This site asks a binder to cover exposed hydrophobic side chains on a largely helical surface crowded with charges of both signs. Burying the nonpolar patches should pay, but any charge buried alongside them needs a partner. The target is a bacterial HTH merR-type domain-containing protein, and the binder is a nanobody. All structures and outcomes here come from a prediction model, so real binding may differ.

Target sequence: MHVQNYTPGEILEKVGKGLNRDKLAYFVREGYLQPQKVQRGGQVYKYYLESDLWILDRAMMYMEKYQTRPRAAFERARQEFQQTELKLE

Starting nanobody, numbered sequentially rather than by an antibody scheme: EVQLQASGGGLVQAGGSLRLSCAASRSNFIPYLPGWYRQAPGKQRELVASILASGGTDYPDSVKGRFAISRDNAENTVYLQMNSLKPEDTAVYYCNTRVSPNLQFWGQGTQVTVSS

Backbone model:
Amino acid sequence: MHVQNYTPGEILEKVGKGLNRDKLAYFVREGYLQPQKVQRGGQVYKYYLESDLWILDRAMMYMEKYQTRPRAAFERARQEFQQTELKLE
Amino acid sequence: EVQLQASGGGLVQAGGSLRLSCAASRSNFIPYLPGWYRQAPGKQRELVASILASGGTDYPDSVKGRFAISRDNAENTVYLQMNSLKPEDTAVYYCNTRVSPNLQFWGQGTQVTVSS
Repeated sequence: MHVQNYTPGEILEKVGKGLNRDKLAYFVREGYLQPQKVQRGGQVYKYYLESDLWILDRAMMYMEKYQTRPRAAFERARQEFQQTELKLE
Repeated sequence: EVQLQASGGGLVQAGGSLRLSCAASRSNFIPYLPGWYRQAPGKQRELVASILASGGTDYPDSVKGRFAISRDNAENTVYLQMNSLKPEDTAVYYCNTRVSPNLQFWGQGTQVTVSS
């Protein structure tokens, strides 16, 4: 597994058009994404895993190109992620 | 199993342009983070461009503004447009596609040679 972790700003930059801070916060609030929270120096930081980016990217593709509603898009993306992890044989 | 076919390389004058293509075999997956890498003799392979399924792109500073990656998900094909080519862009170019964070596939390389 890649050990790349992403800050919220890095997620926004990597995805680019179609994602802003409000929309990312919405996905987290609805439970579609669950970033890790890490406390350092008295502050709480959020980090996203490579798998979170994989799922977000695919869900956004479904929402954008197929007009899938957000919950269904993320559910499908997570199912595909799990199936992809199993298809190595 | 994914097989990748890279094409479009060749010899070009400095300042010229080339367009590379990478076609994937049919499969039941959508590539996560396909990209192009290059390796010059005696150097390590380096990322040249990558693109997300949703369209976000990434380039190192050495090619930013000169190279452009695009994808056609319907044809499982990824393109690299290379403009304003320089002799230091001379390398074997490899396309790559990722199936998951832990699994990726590489194409055969295509030689790009930029003459002064």

In the starting model, the binder's CDR1 lies against target E50, L53, W54, R58 and M61. CDR2 hydrogen bonds to target D57 and forms a salt bridge with K14, while CDR3 reaches target F81, T84 and L88. Each step modifies the parent, meaning the best design so far, and only improvements are carried forward.

## Step 1: positions 31 and 102

The substitutions are P to E at position 31 in CDR1 and N to E at position 102 in CDR3. In silico, affinity declines relative to the parent. Binder P31 only grazes target R58, N102 has no stable partner, and the variant cannot be placed reliably. Lost proline rigidity or added negative charge could be responsible.

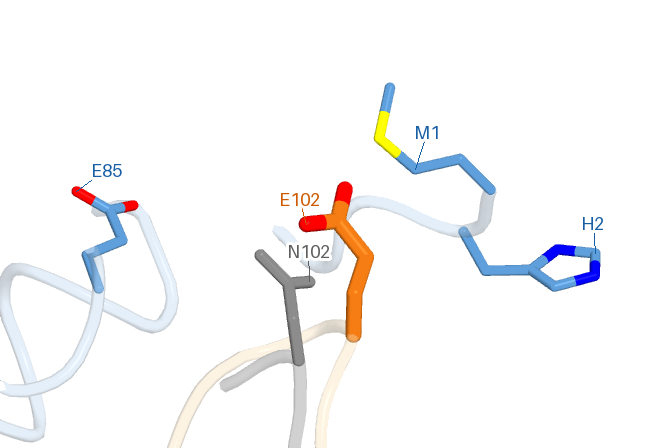
N to E at position 102 near target M1, H2 and E85, with the old side chain gray, the new one orange and target residues blue. Each close-up shows one of several predicted models, with close polar atoms joined by dashes; the description keeps to bonds found in a majority of the models.

## Step 2: position 32

Where Y to N is made at position 32, predicted affinity slips. This CDR1 tyrosine hydrogen bonds to target E50 and rests against L53 and W54. Asparagine gives no dependable complex, probably because it is too short and polar to do both jobs.

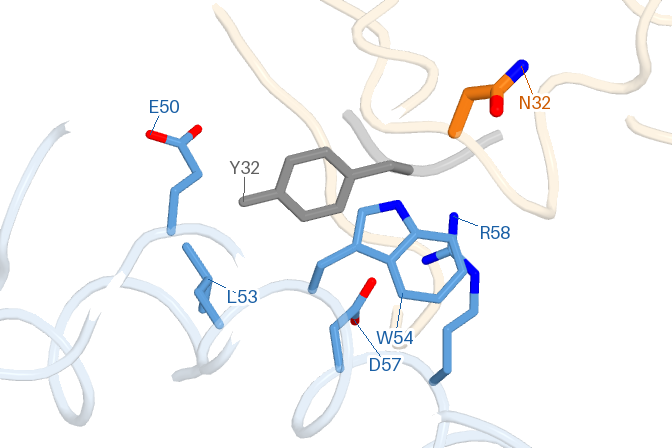
Y to N at position 32, with target E50, L53 and W54.

## Step 3: positions 32 and 99

With Y to D at position 32 and V to T at position 99, binding is expected to go down. No clear binding mode emerges. Aspartate would put a negative charge near target E50, and threonine adds polarity where CDR3's valine touches target T84. Their effects cannot be separated.

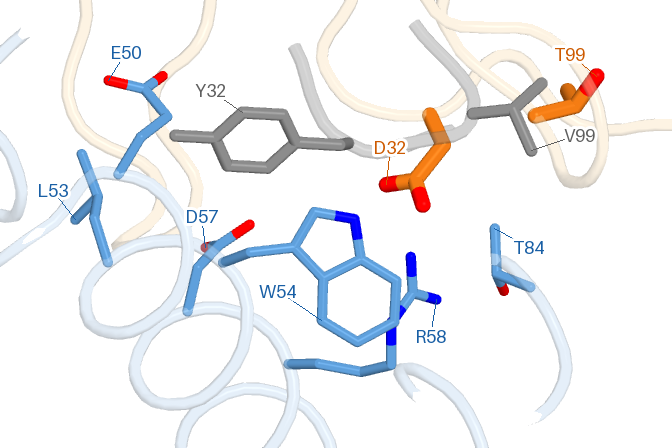
Y to D at position 32 and V to T at position 99, laid onto the parent's pose near target E50, W54 and T84.

## Step 4: position 98

Taken alone, R to V at position 98 is predicted to bind less tightly than the parent. This CDR3 arginine leans on target H2. Valine lacks its reach and charge, and the variant's placement is uncertain.

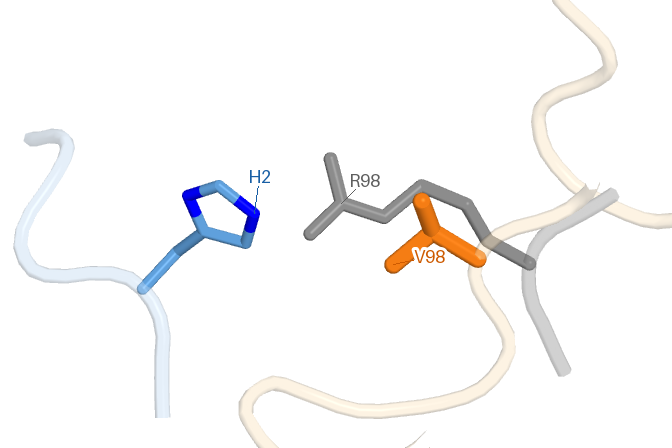
R to V at position 98, laid onto the parent's pose beside target H2.

## Step 5: position 98

R to S at position 98 presumably makes the binder inferior to the parent, again without a reliable complex. Since polar and nonpolar replacements both fall short, arginine's length or charge may matter, perhaps for loop shape.

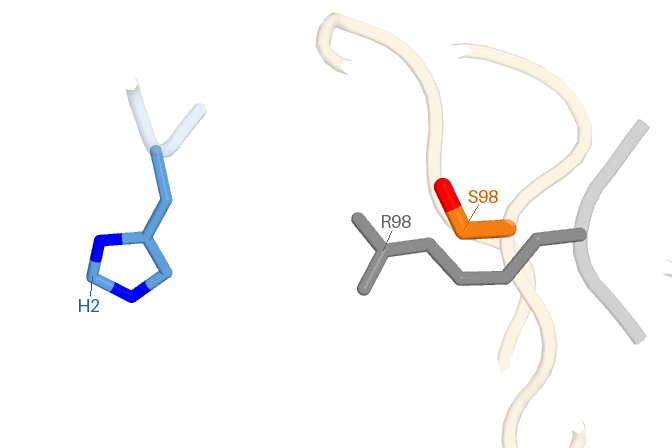
R to S at position 98, beside target H2.

## Step 6: position 32

The predicted effect of Y to R at position 32 is detrimental. Arginine could in principle pair with target E50, yet no convincing arrangement appears. A flexible cation seems a poor stand-in for the ring against target L53 and W54.

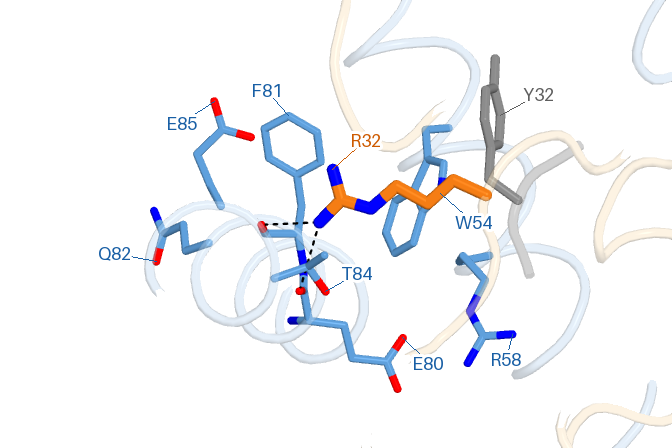
Y to R at position 32, with target W54, R58, E80 and F81.

## Step 7: position 102

With N to F at position 102, computed affinity is on par with the parent, so the substitution is dropped. The ring finds target V3, and binder L33 meets target K14. However, binder R98 leaves target H2 and V99 loses its backbone hydrogen bond to target W54, so gains and losses may cancel.

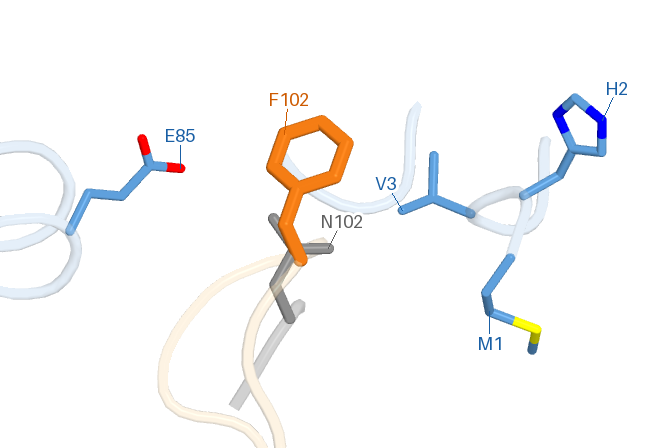
N to F at position 102, near target M1, H2 and V3.

## Step 8: position 103

Where L to V is made at position 103 in CDR3, predicted affinity climbs, and this becomes the parent. Both side chains touch target L88. The smaller one may let CDR1 settle closer, since binder F29 now reaches L88 and the N28 backbone hydrogen bonds to target K87.

The binder's R98 contact with target H2 and V99 bond to target W54 both disappear. Losing H2 is therefore unlikely to explain steps 4 and 5 by itself.

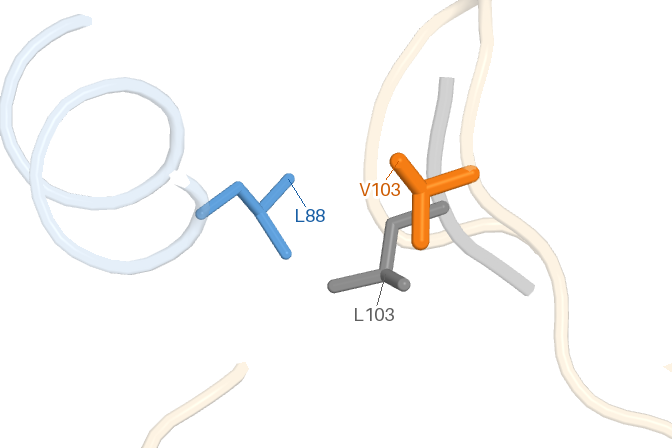
L to V at position 103, against target L88.

## Step 9: position 104

If Q to E is applied at position 104, modelled binding goes down. Neither residue has a lasting target contact from this CDR3 position, but binder F29 comes away from target K87 and L88. The effect looks indirect, and the contacts do not reveal its cause.

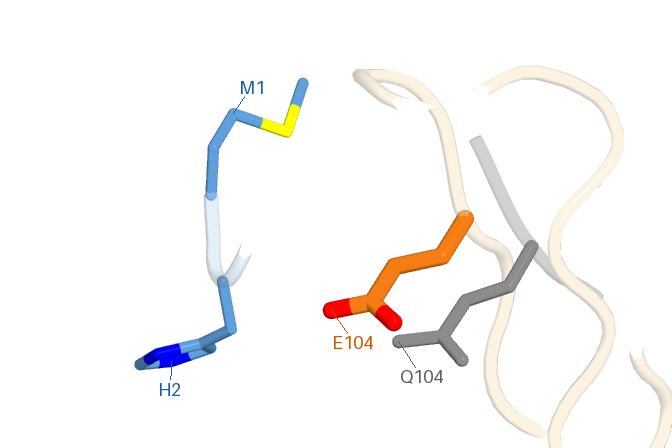
Q to E at position 104, with target M1 and H2.

## Step 10: positions 53 and 100

Together, A to S at position 53 and S to L at position 100 are predicted to bind more tightly than the parent, and both are kept. In CDR2, S53 retains the backbone hydrogen bond to target D57, adds one through its hydroxyl, and touches target M61.

In CDR3, S100 only brushes target E85 and L88, whereas leucine nestles against F81, T84, E85 and L88. Binder V99 regains its bond to target W54, although N28 loses its bond to target K87. Satisfying a carboxylate and covering a hydrophobic patch are both plausible gains, and neither substitution is tested alone.

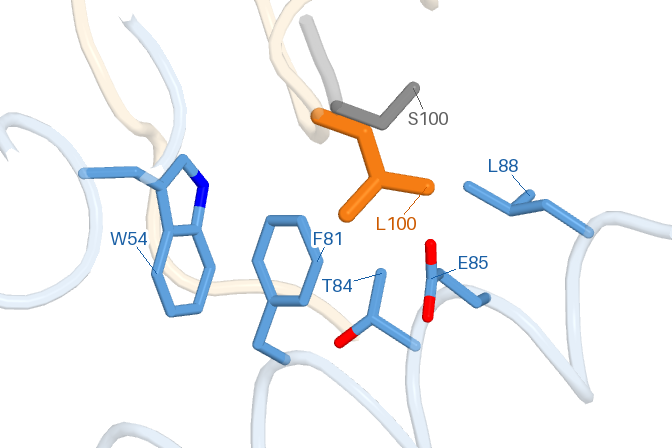
S to L at position 100, among target W54, F81, T84, E85 and L88.

## Step 11: position 101

P to S at position 101 presumably makes the binder superior to the parent, which it replaces. The CDR3 proline touches target E50, S51 and F81, while serine keeps only E50. Binder I30 gains target W54 and E80 but gives up its backbone bond to R58, and binder N28 recovers target K87. Binder Y32 also leaves target L53. Removing proline's constraint may let the loops seat better.

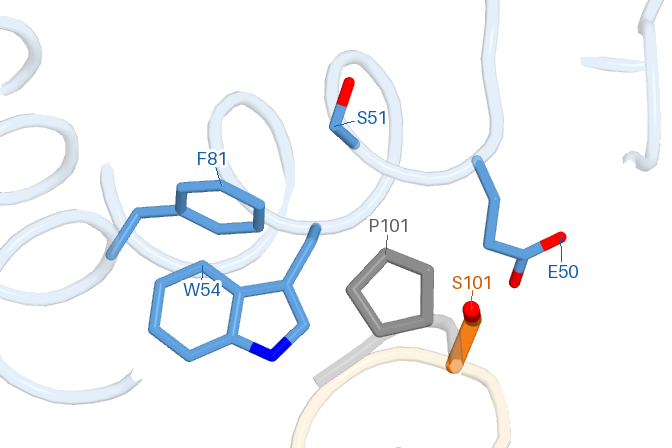
P to S at position 101, near target E50, S51 and F81.

## Step 12: positions 32 and 56

The predicted effect of Y to W at position 32 with G to Y at position 56 is strongly detrimental. Tryptophan covers target E50, L53 and W54, but trades the hydrogen bond to E50 for one to D57. In CDR2, tyrosine presses on target K14 and G16, where glycine barely meets the surface. Binder D58 loses its salt bridge to target K14, and L52 leaves target V15. Either bulky newcomer could be displacing CDR2.

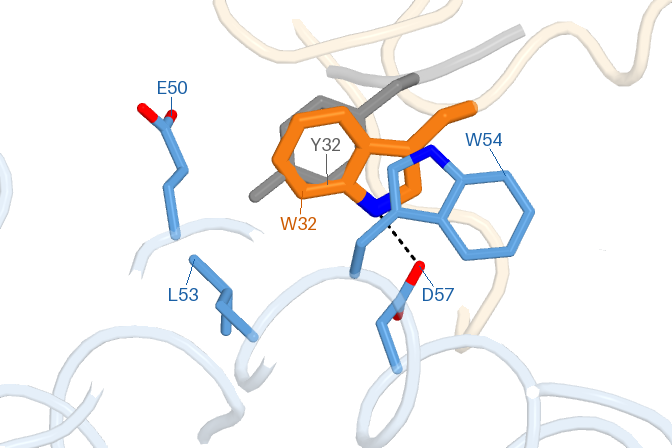
Y to W at position 32, with target E50, L53, W54 and D57.

## Step 13: positions 100 and 102

With L to H at position 100 and N to H at position 102, computed affinity falls far below the parent's, and no reliable complex forms. Binder L100 by now also contacts target W54, and N102 touches target M1. A polar ring probably suits the leucine's patch poorly, though either histidine could contribute.

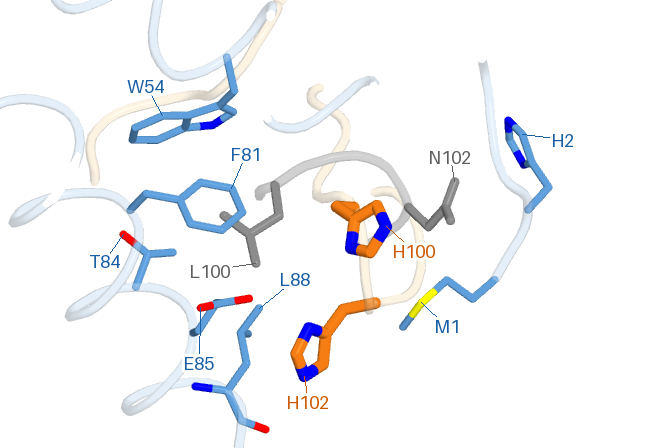
L to H at position 100 and N to H at position 102, laid onto the parent's pose near target M1, W54, F81 and L88.

## Step 14: positions 28 and 103

Where N to P at position 28 accompanies V to F at position 103, predicted affinity drops steeply. The variant has no well-defined placement. Proline may distort the CDR1 backbone that bonds to target K87, or phenylalanine may crowd target L88.

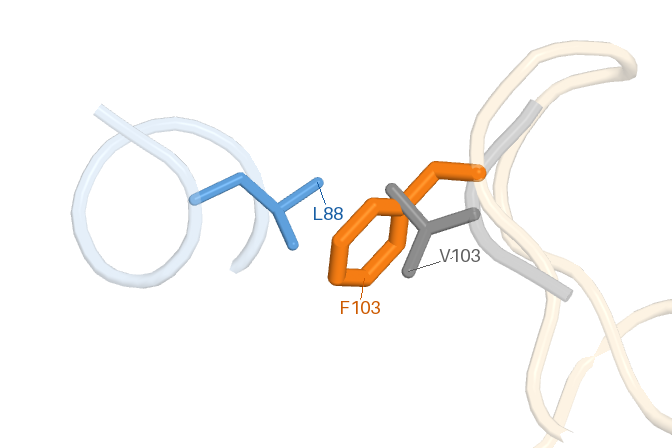
V to F at position 103, beside target L88.

## Step 15: position 102

If N to D is applied at position 102, binding is expected to go down sharply. The asparagine rests on target M1, and aspartate leaves the complex unresolved. The two are nearly the same shape, so negative charge is the likely problem, perhaps because target E85 is nearby.

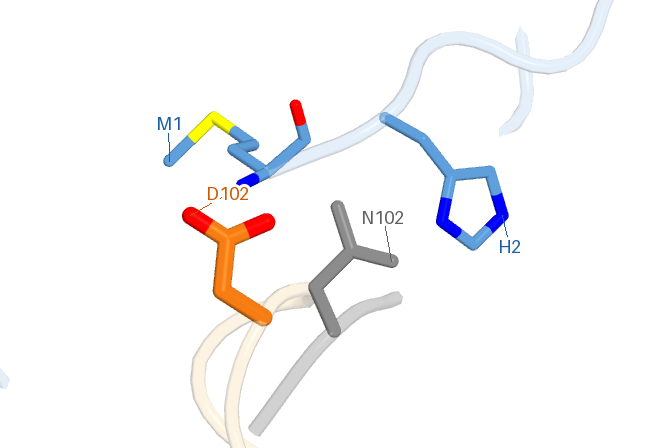
N to D at position 102, laid onto the parent's pose near target M1 and H2.

## Step 16: position 32

Taken alone, Y to L at position 32 is predicted to bind far less tightly than the parent. Leucine contacts target E50, L53 and W54 but cannot hydrogen bond to E50. Binder R98 pairs with that glutamate instead, while binder D58 loses target K14 and F29 leaves target K87. Hydrophobic contact apparently cannot replace tyrosine's combination of ring and hydroxyl.

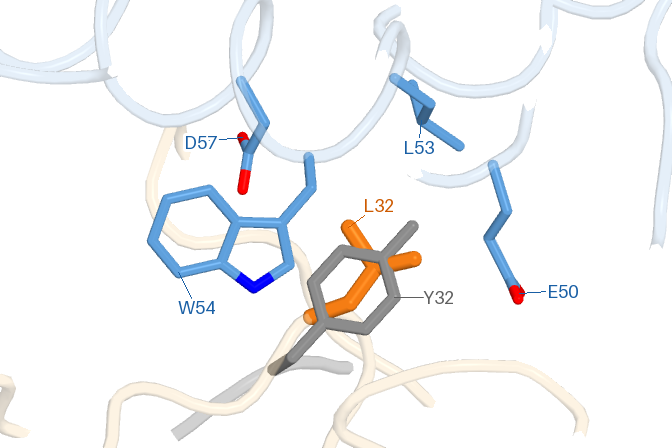
Y to L at position 32, with target E50, L53, W54 and D57.

## Step 17: positions 32 and 102

Y to L at position 32 plus N to R at position 102 presumably leaves the binder far inferior to the parent. Leucine again lacks the bond to target E50, and arginine only skims target V3 in place of M1. Binder L100 withdraws from target W54, T84 and E85. The leucine alone is already costly, so arginine's share is unclear.

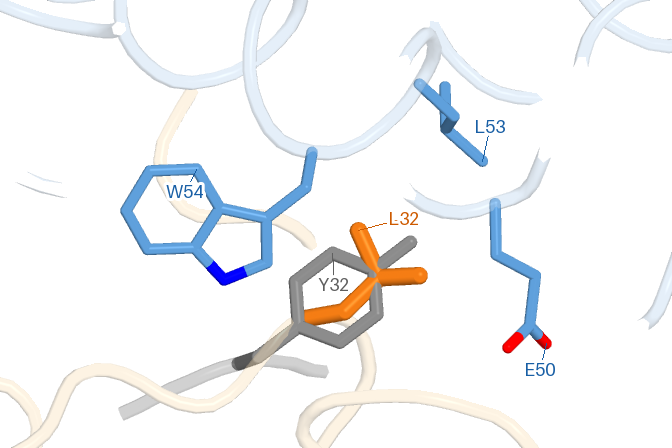
Y to L at position 32, against target E50, L53 and W54.

## Step 18: positions 32 and 102

The expected effect of Y to M at position 32 with N to I at position 102 is strongly detrimental. No trustworthy complex emerges. Methionine offers target E50 no hydroxyl, which fits the earlier results, but isoleucine near target M1 may also contribute.

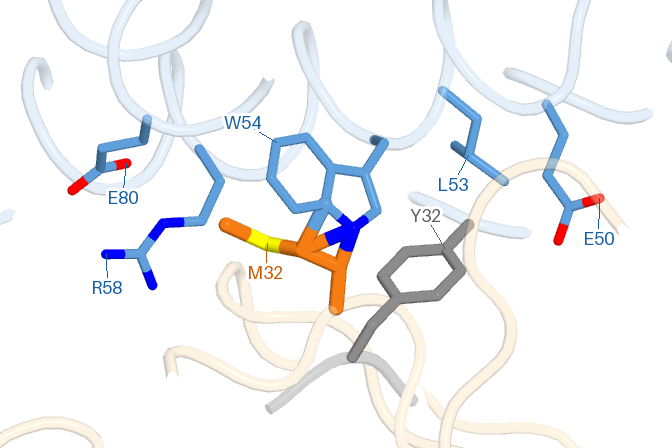
Y to M at position 32, with target E50, L53 and W54.

## What this target wants

The best design comes from step 11 and carries A to S at position 53, S to L at position 100, P to S at position 101 and L to V at position 103. It is predicted to bind far better than the start, with a confidently modelled interface.

Final sequence: EVQLQASGGGLVQAGGSLRLSCAASRSNFIPYLPGWYRQAPGKQRELVASILSSGGTDYPDSVKGRFAISRDNAENTVYLQMNSLKPEDTAVYYCNTRVLSNVQFWGQGTQVTVSS

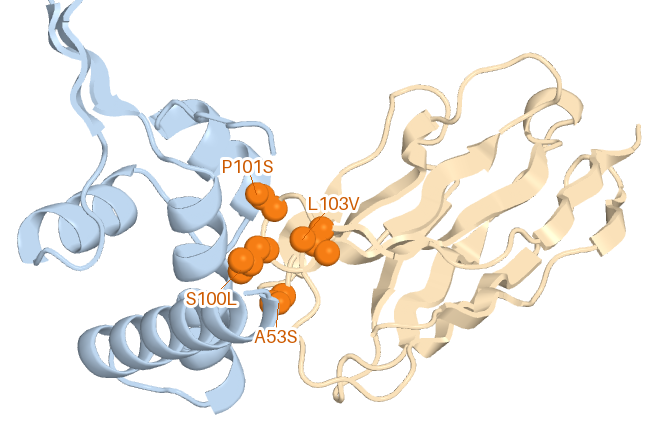
The whole final complex, with the target pale blue, the binder pale orange and side chains that differ from the start as orange spheres.

The predictions favor tyrosine at binder position 32, with its ring on target W54 and its hydroxyl at E50. In CDR2, they favor serines at 53 and 54 donating hydrogen bonds to target D57, with binder D58 paired to target K14. In CDR3, they favor leucine at 100 over target W54, F81 and L88, a small serine at 101 and a compact valine at 103. Binder F29 and V99 help cover target L88.

The models argue against replacing binder Y32, shortening R98, or introducing acids at 102 and 104. Extra bulk at 56 or 103 and proline at 28 are also suspect, though each appears only alongside another substitution.